Scientist: The starting design is a 92-residue minibinder against a GDSL-type esterase/lipase family protein from Streptococcus pyogenes.

The binder is: MSKNLVIKEIIKRLLKKYPGGPGLPLVIFFGFKQTEEALEIQKDLIEEIKENFNPFDDEDDVRVVFADENGNIYDDDDDFFDDDLFDDFFRR

The target, possibly one domain of the protein, is: MLEIVSEELRHYQEQKLIEYRNKNQLAPKGGIVFAGDSLIEFFPLKKAFGSCLPIINRGIAGIDSQWLLRHFSVQITDLEPKHIFLLIGCNDIGLGYDKCHIVKTIVELISQIRSHCVYSQIYLLSLLPVSNNPRYQKTIKIRTDAMIDA

Co-folded model of the target and the binder:
Amino acid sequence: MLEIVSEELRHYQEQKLIEYRNKNQLAPKGGIVFAGDSLIEFFPLKKAFGSCLPIINRGIAGIDSQWLLRHFSVQITDLEPKHIFLLIGCNDIGLGYDKCHIVKTIVELISQIRSHCVYSQIYLLSLLPVSNNPRYQKTIKIRTDAMIDA
Amino acid sequence: MSKNLVIKEIIKRLLKKYPGGPGLPLVIFFGFKQTEEALEIQKDLIEEIKENFNPFDDEDDVRVVFADENGNIYDDDDDFFDDDLFDDFFRR
């Protein structure tokens, strides 16, 4: 068992999920949802695209594909999006999950999203570079606390 | 910085190319180079997605899309796409 997710990180993730569930109550539907881990959460979508596009950020630092399979309703489908940008899997690799399992989880996630949002355009984004360098594996575990700067 | 500007341009162009609505394909997008481990996972993921969502090899159901560093977008049917570009995206 790889124990790479700290108690503080798990608490952060649970609090973000609660925050998003509350925000969903007032969020406009039919927009553009970005969902994923820290690469999504800390991407400055409002600065990049301004306020003209109906973009909603639902990234949560440190999550893996299993998290999204459990929580895609809050992070994606409850928003009834027209466009879904999904970036997930980097933390699955960093946590050492079996490659076949990662693939099957992401396929199942896409299947569940498609069944709930049959008219949504889904964009499965490529995994960003994560080196097999041991420094980066250790940094992934620690970096979650420091990703506010990104 | 320039990476964020490229990502912005790519997303803008994807939104224009695929405006949403019924019958549109699942789009798999590759815009940045990958490690060897990520490359293996993504190759397997593409194959599995096509088998699950496009079992009859109908390109209208699933589309694989690549972007260069300037934000130009190519799909796997594009005349400008070649195997060397695919390998360059994934070789690191």

How does the binder sit?

Colleague: All structures and binding outcomes here are computed, not measured. The binder's first helix rests I11 and L15 on a hydrophobic patch including target F34, F49 and F85. Its strand pairs with the target strand around I122 and L124, and its second helix follows the target helix from K99 to R114.

Scientist: Take K to A at position 8 with N to R at position 52. Is that variant going to bind worse?

Colleague: Binder K8 touches target A48 and F49 and hydrogen-bonds to the A48 backbone, while binder N52 meets target V107. No, it is predicted to bind better, and both mutations carry forward. A8 keeps both neighbours without the hydrogen bond, and R52 adds a salt bridge to target E108. That charge pair may explain the gain, though neither mutation is tested alone.

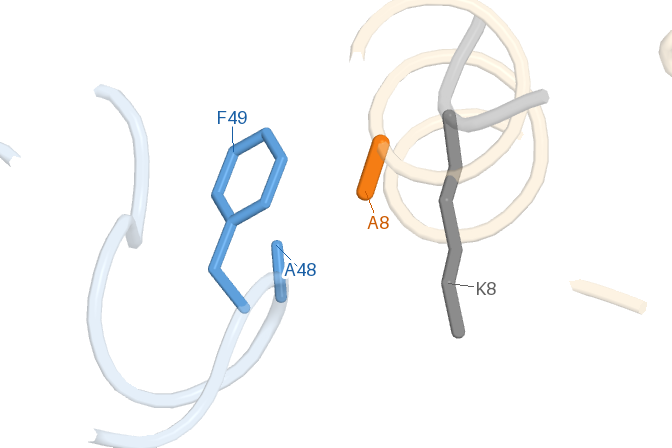
K to A at position 8 beside target A48 and F49, with the old side chain gray, the new one orange and target residues blue. Throughout, dashed lines are the polar contacts of just the one model drawn; some don't hold up in repeat predictions, and the text doesn't count them.

Scientist: Would you keep or drop F to P at position 29 with E to D at position 69?

Colleague: F29, in the binder strand, lies against target S126, while loop residue E69 has no lasting contact. Drop it; predicted binding suffers. P29 only grazes S126, and the binder shifts. Proline lacks a backbone NH and probably suits this strand poorly.

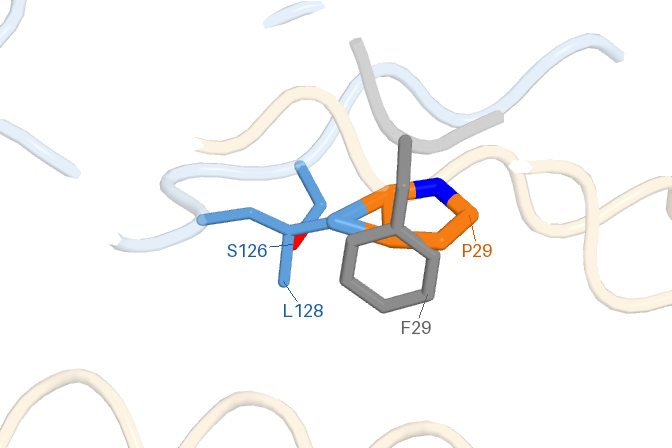
F to P at position 29, with target S126 and L128.

Scientist: What would you anticipate from K to E at position 3 with I to M at position 49?

Colleague: K3, in the first helix, has no steady partner, and I49, in the second, touches target I110. Essentially no predicted change, so neither is kept. M49 also reaches target L124, while binder I41 loses target L127. Either hydrophobic side chain seems adequate at 49.

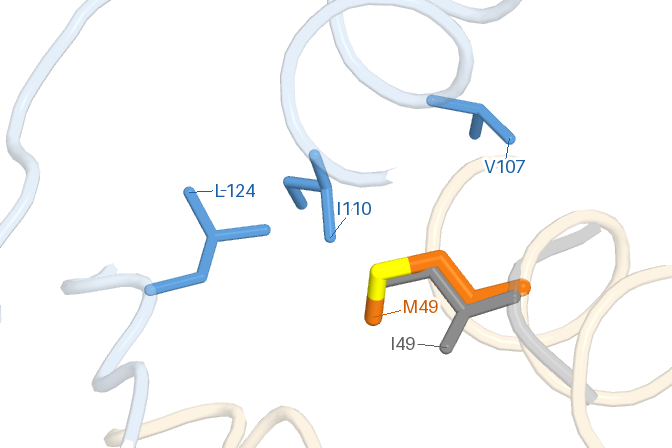
I to M at position 49, with target V107, I110 and L124.

Scientist: What's the binding verdict on K to S at position 33 with E to P at position 69?

Colleague: Both sit in binder loops, K33 brushing target P129 and E69 free of the target. Unfavorable: weaker predicted binding. The new residues make only glancing contacts, and binder Q34, I41 and Q42 all lose contacts with target L127. Altered loop geometry could be responsible, through either mutation.

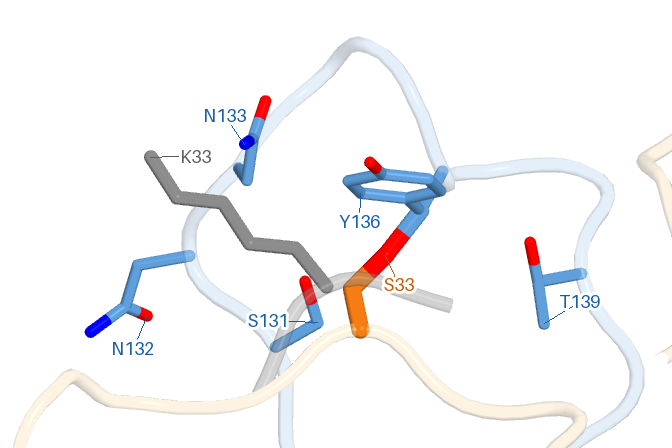
K to S at position 33, with target S131, N132, N133, Y136 and T139.

Scientist: True or false: I to Q at position 41 with E to N at position 69 binds less tightly than the best design so far.

Colleague: E69 has no partner, but I41, in the second helix, nestles among target I93, K99, I102 and L127. True, as modelled. The binder shifts, Q41 meets target K141 instead, and binder E40 loses its salt bridge to target K99. A polar amide probably fits that largely hydrophobic site badly.

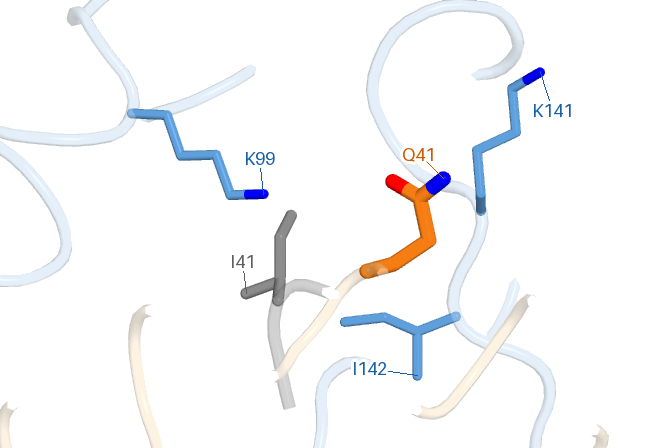
I to Q at position 41, with target K99, K141 and I142 and the old binder overlaid on the new pose.

Scientist: What's the verdict on F to P at position 32 with L to Y at position 45?

Colleague: Binder loop residue F32 has no stable contact here, and L45, in the second helix, rests on target V103 and I106. Unfavorable, with weaker computed binding. Y45 keeps those and adds target L124, P32 stays unengaged, and binder I41 loses target L127. Tyrosine may be too bulky, or proline may strain the loop; the contacts don't settle it.

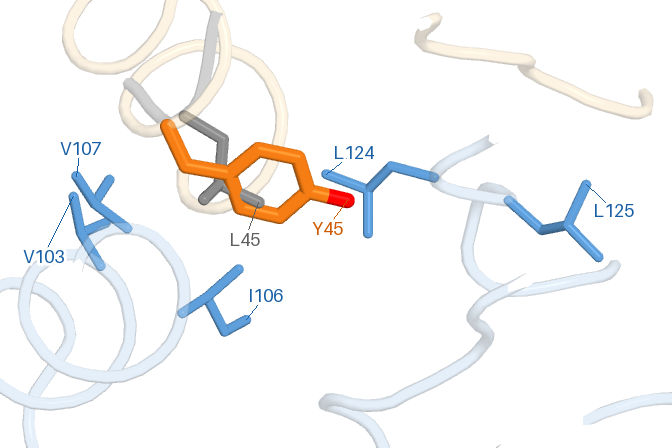
L to Y at position 45, with target V103, I106, V107, L124 and L125.

Scientist: Is I to M at position 11 with E to Q at position 69 going to bind worse?

Colleague: Binder I11 sits against target F34, F49 and F85, and E69 remains uninvolved. No, about equally in the prediction, so neither stays. M11 meets the same rings, suggesting that this aromatic patch accepts a flexible hydrophobic substitute.

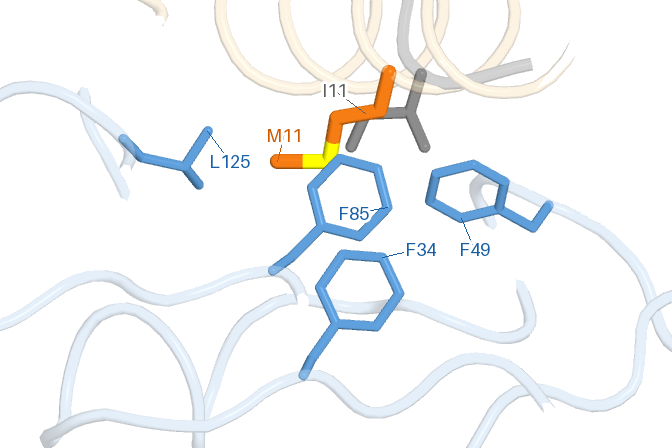
I to M at position 11, with target F34, F49, F85 and L125.

Scientist: Keep or drop A to L at position 38 with I to P at position 41?

Colleague: Both second-helix residues touch target L127, and I41 also meets target I93, K99 and I102. Drop it; binding is expected to suffer. The binder moves, L38 finds no steady partner, and P41 scarcely reaches K99. Proline plausibly distorts the helix while removing a hydrophobic anchor, although leucine may contribute.

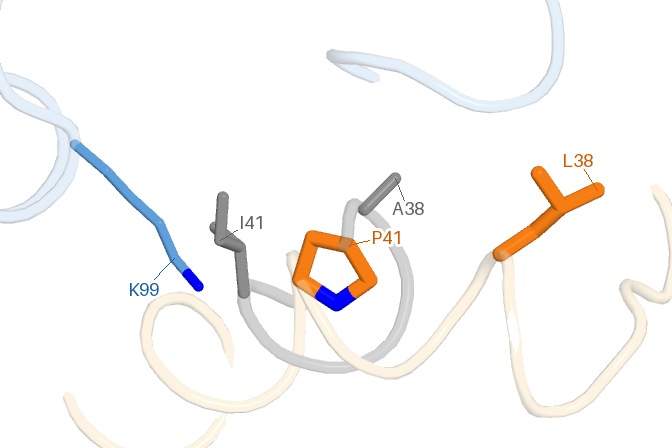
I to P at position 41 and A to L at position 38, with target K99 and the old binder overlaid on the new pose.

Scientist: What would you expect from L to S at position 5 with P to I at position 25?

Colleague: L5, in the first helix, has no regular contact, and P25, in the strand, only skims target I110, R114, Q121 and I122. A large predicted improvement, making this the best design so far. I25 lies against target Q121 and Y123 and forms backbone hydrogen bonds with I122 and L124. Binder G20 and G23 gain hydrogen bonds to target Q121 and S120, respectively. Replacing proline supplies a backbone NH, and isoleucine favors strands, so better pairing is the likely reason. S5 stays off the target, but its share isn't isolated.

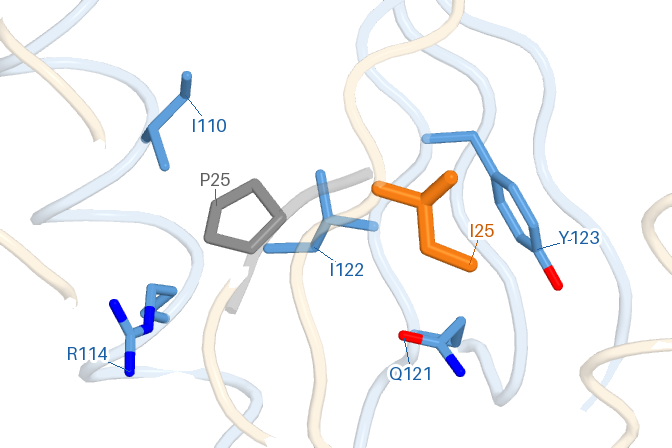
P to I at position 25, with target I110, R114, Q121, I122 and Y123.

Scientist: What's the binding verdict on L to G at position 14 with L to D at position 15?

Colleague: In the first helix, L14 touches target Y123, and L15 contacts target I32, H83 and F85. Strongly unfavorable: much weaker predicted binding. The binder repositions, G14 makes a backbone hydrogen bond to target Q121, and D15 makes only faint contacts. Glycine probably loosens the helix, while aspartate brings charge to a greasy surface.

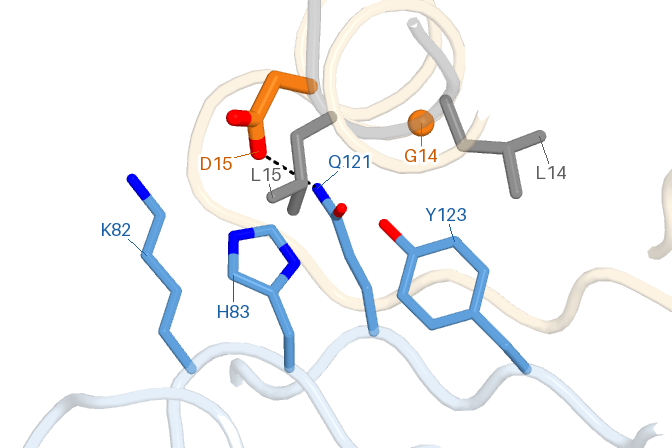
L to D at position 15 and L to G at position 14, with target K82, H83, Q121 and Y123 and the old binder overlaid on the new pose.

Scientist: True or false: L to I at position 26 with F to Y at position 89 weakens binding.

Colleague: Binder strand residue L26 touches target L124, and F89, in the third helix, lies outside the interface. False; modelled binding is roughly equal, and neither is adopted. I26 only brushes L124 and Y89 stays clear, so that side-chain contact seems to matter little.

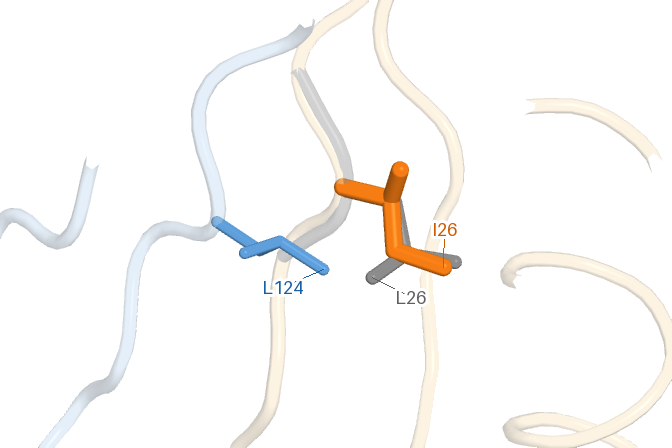
L to I at position 26, with target L124.

Scientist: What's the verdict on G to E at position 20, again with L to I at position 26?

Colleague: Binder loop residue G20 hydrogen-bonds through its backbone to target Q121, and L26 meets target L124. Neutral: predicted binding is unchanged, as is the best design so far. I26 again loosens its contact. E20 preserves the hydrogen bond, presumably because it needs no particular side chain.

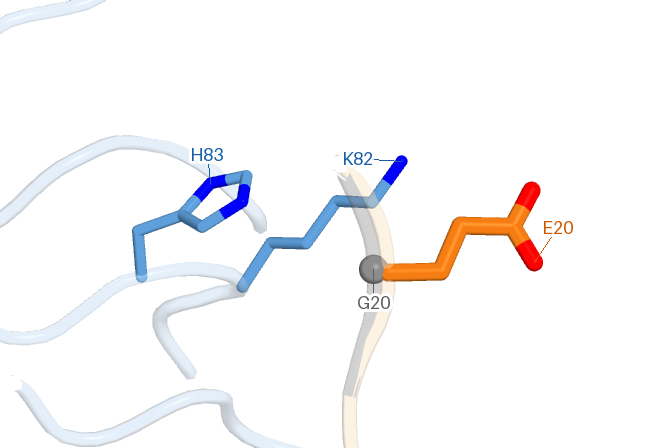
G to E at position 20, with target K82 and H83.

Scientist: Will E to K at both positions 37 and 48 make binding worse?

Colleague: Along the second helix, E37 touches target I93, and E48 touches target V103 and V107. No, it is predicted to be about equal, so neither carries forward. K37 contacts target K99 and hydrogen-bonds to the backbone of target Y97, while K48 retains V103. Negative charge appears unnecessary at these positions.

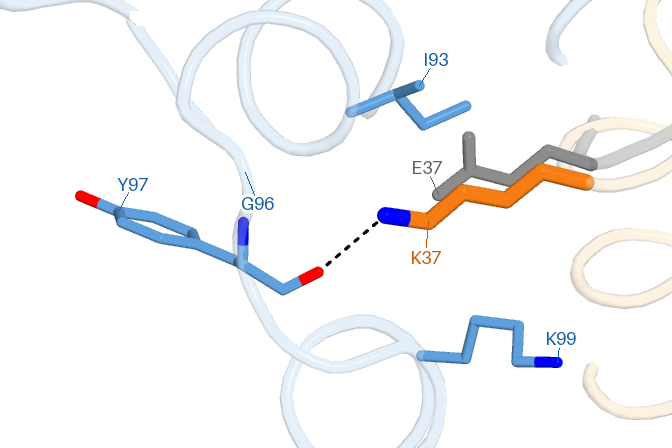
E to K at position 37, with target I93, G96, Y97 and K99 and the old binder overlaid on the new pose.

Scientist: Would you keep K to S at position 3 with E to A at position 48?

Colleague: Binder K3 now grazes target P129, and E48 leans on target V103 and V107. Either way; computed binding doesn't shift, and the design stays as it is. S3 loses contact and the binder's new A48 hardly reaches the valines, suggesting both positions are peripheral.

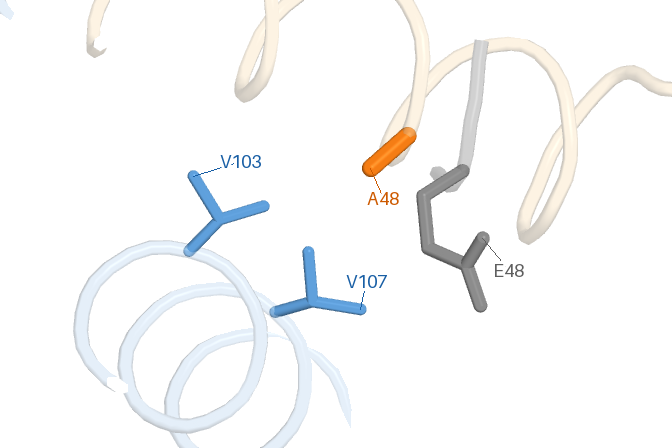
E to A at position 48, with target V103 and V107.

Scientist: What would you anticipate from L to I at position 14 with T to D at position 35?

Colleague: Binder L14 rests against target Y123, and loop residue T35 just reaches target S131. Essentially no predicted change, so neither is retained. I14 holds Y123 and D35 has no steady partner. Some contacts go elsewhere, including binder L15 with target I32, but isoleucine apparently covers the ring well enough.

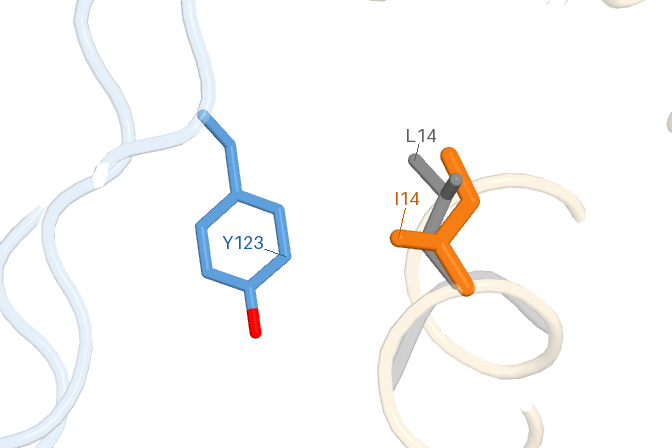
L to I at position 14, with target Y123 and the old binder overlaid on the new pose.

Scientist: What's the binding verdict on N to L at position 4 with Q to N at position 42?

Colleague: N4, in the first helix, touches target F43. Q42, in the second, meets target S126 and hydrogen-bonds to the L127 backbone. Indifferent: no real predicted change, and neither is kept. Both replacements reproduce those contacts, so the shorter amide seems sufficient at 42.

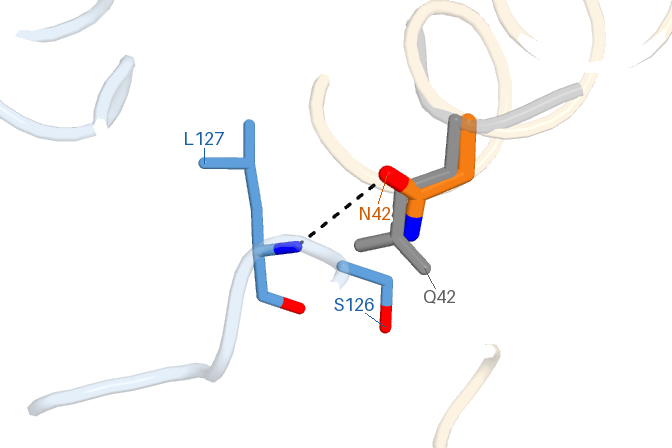
Q to N at position 42, with target S126 and L127.

Scientist: True or false: N to F at position 4 with L to W at position 26 binds less tightly than the best design so far.

Colleague: Binder N4 and L26 contact target F43 and L124, respectively. True, far less tightly in the prediction. Both contacts survive, and W26 even hydrogen-bonds to target S126, but the pose shifts and binder Y18, P19 and G20 lose backbone hydrogen bonds to the target. One or both bulky rings may pry the binder out of position.

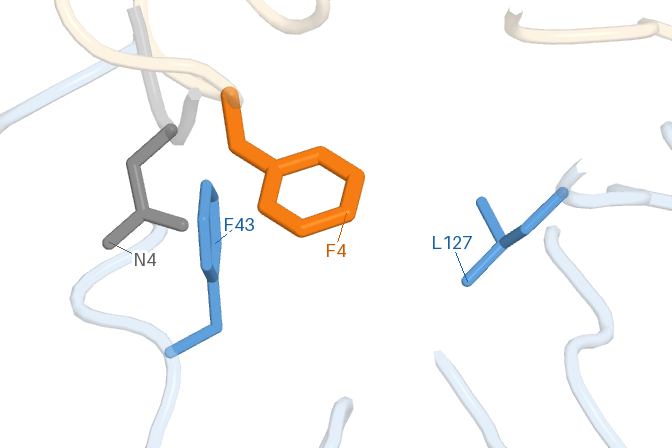
N to F at position 4, with target F43 and L127 and the old binder overlaid on the new pose.

Scientist: What's the verdict on K to E at position 12 with Q to F at position 42?

Colleague: K12, in the first helix, touches target F49 and hydrogen-bonds to the target A48 backbone; binder Q42 engages target S126 and L127. Neutral: predicted binding is unchanged, so neither stays. Both positions lose their hydrogen bonds, but E12 keeps F49 and F42 covers target L124, L125 and S126. That packing may compensate.

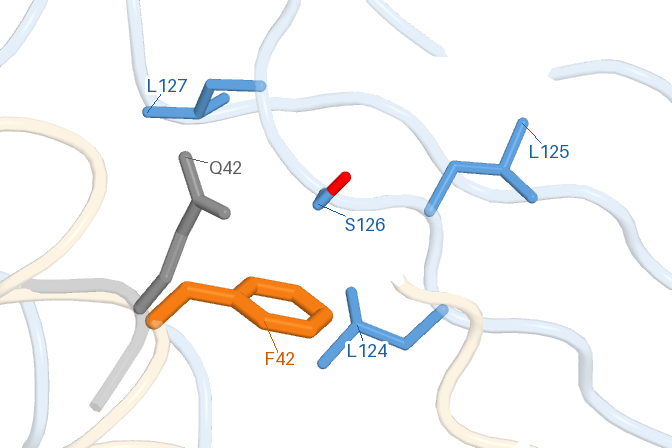
Q to F at position 42, with target L124, L125, S126 and L127.

Scientist: Which design is best overall?

Colleague: The one combining L to S at position 5, K to A at position 8, P to I at position 25 and N to R at position 52. It is predicted to bind far better than the start, with a confidently modelled interface.

Its sequence is: MSKNSVIAEIIKRLLKKYPGGPGLILVIFFGFKQTEEALEIQKDLIEEIKERFNPFDDEDDVRVVFADENGNIYDDDDDFFDDDLFDDFFRR

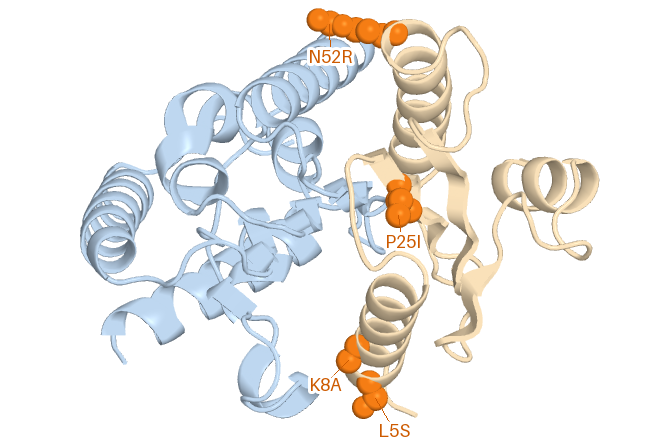
The final complex, with the target pale blue, the binder pale orange and side chains that differ from the start as orange spheres.

Scientist: So what does this target want from a binder?

Colleague: The predictions favor a binder strand paired along target S120 to S126, with a strand-forming residue such as isoleucine at 25. They favor hydrophobic side chains on either side: binder 11, 14 and 15 against the target's aromatic face, and 41, 45 and 49 along its helix. Arginine at binder 52 can pair with target E108, while binder 37, 42 and 48 tolerate quite different chemistry.

Since the mutations come in pairs, individual blame is an inference. Still, the predictions argue against proline at binder 25, 29 or 41, a polar residue at 41, glycine and aspartate together at 14 and 15, and large rings together at 4 and 26. Added side-chain contacts appear to be worth little if they cost the backbone hydrogen bonds that position the binder.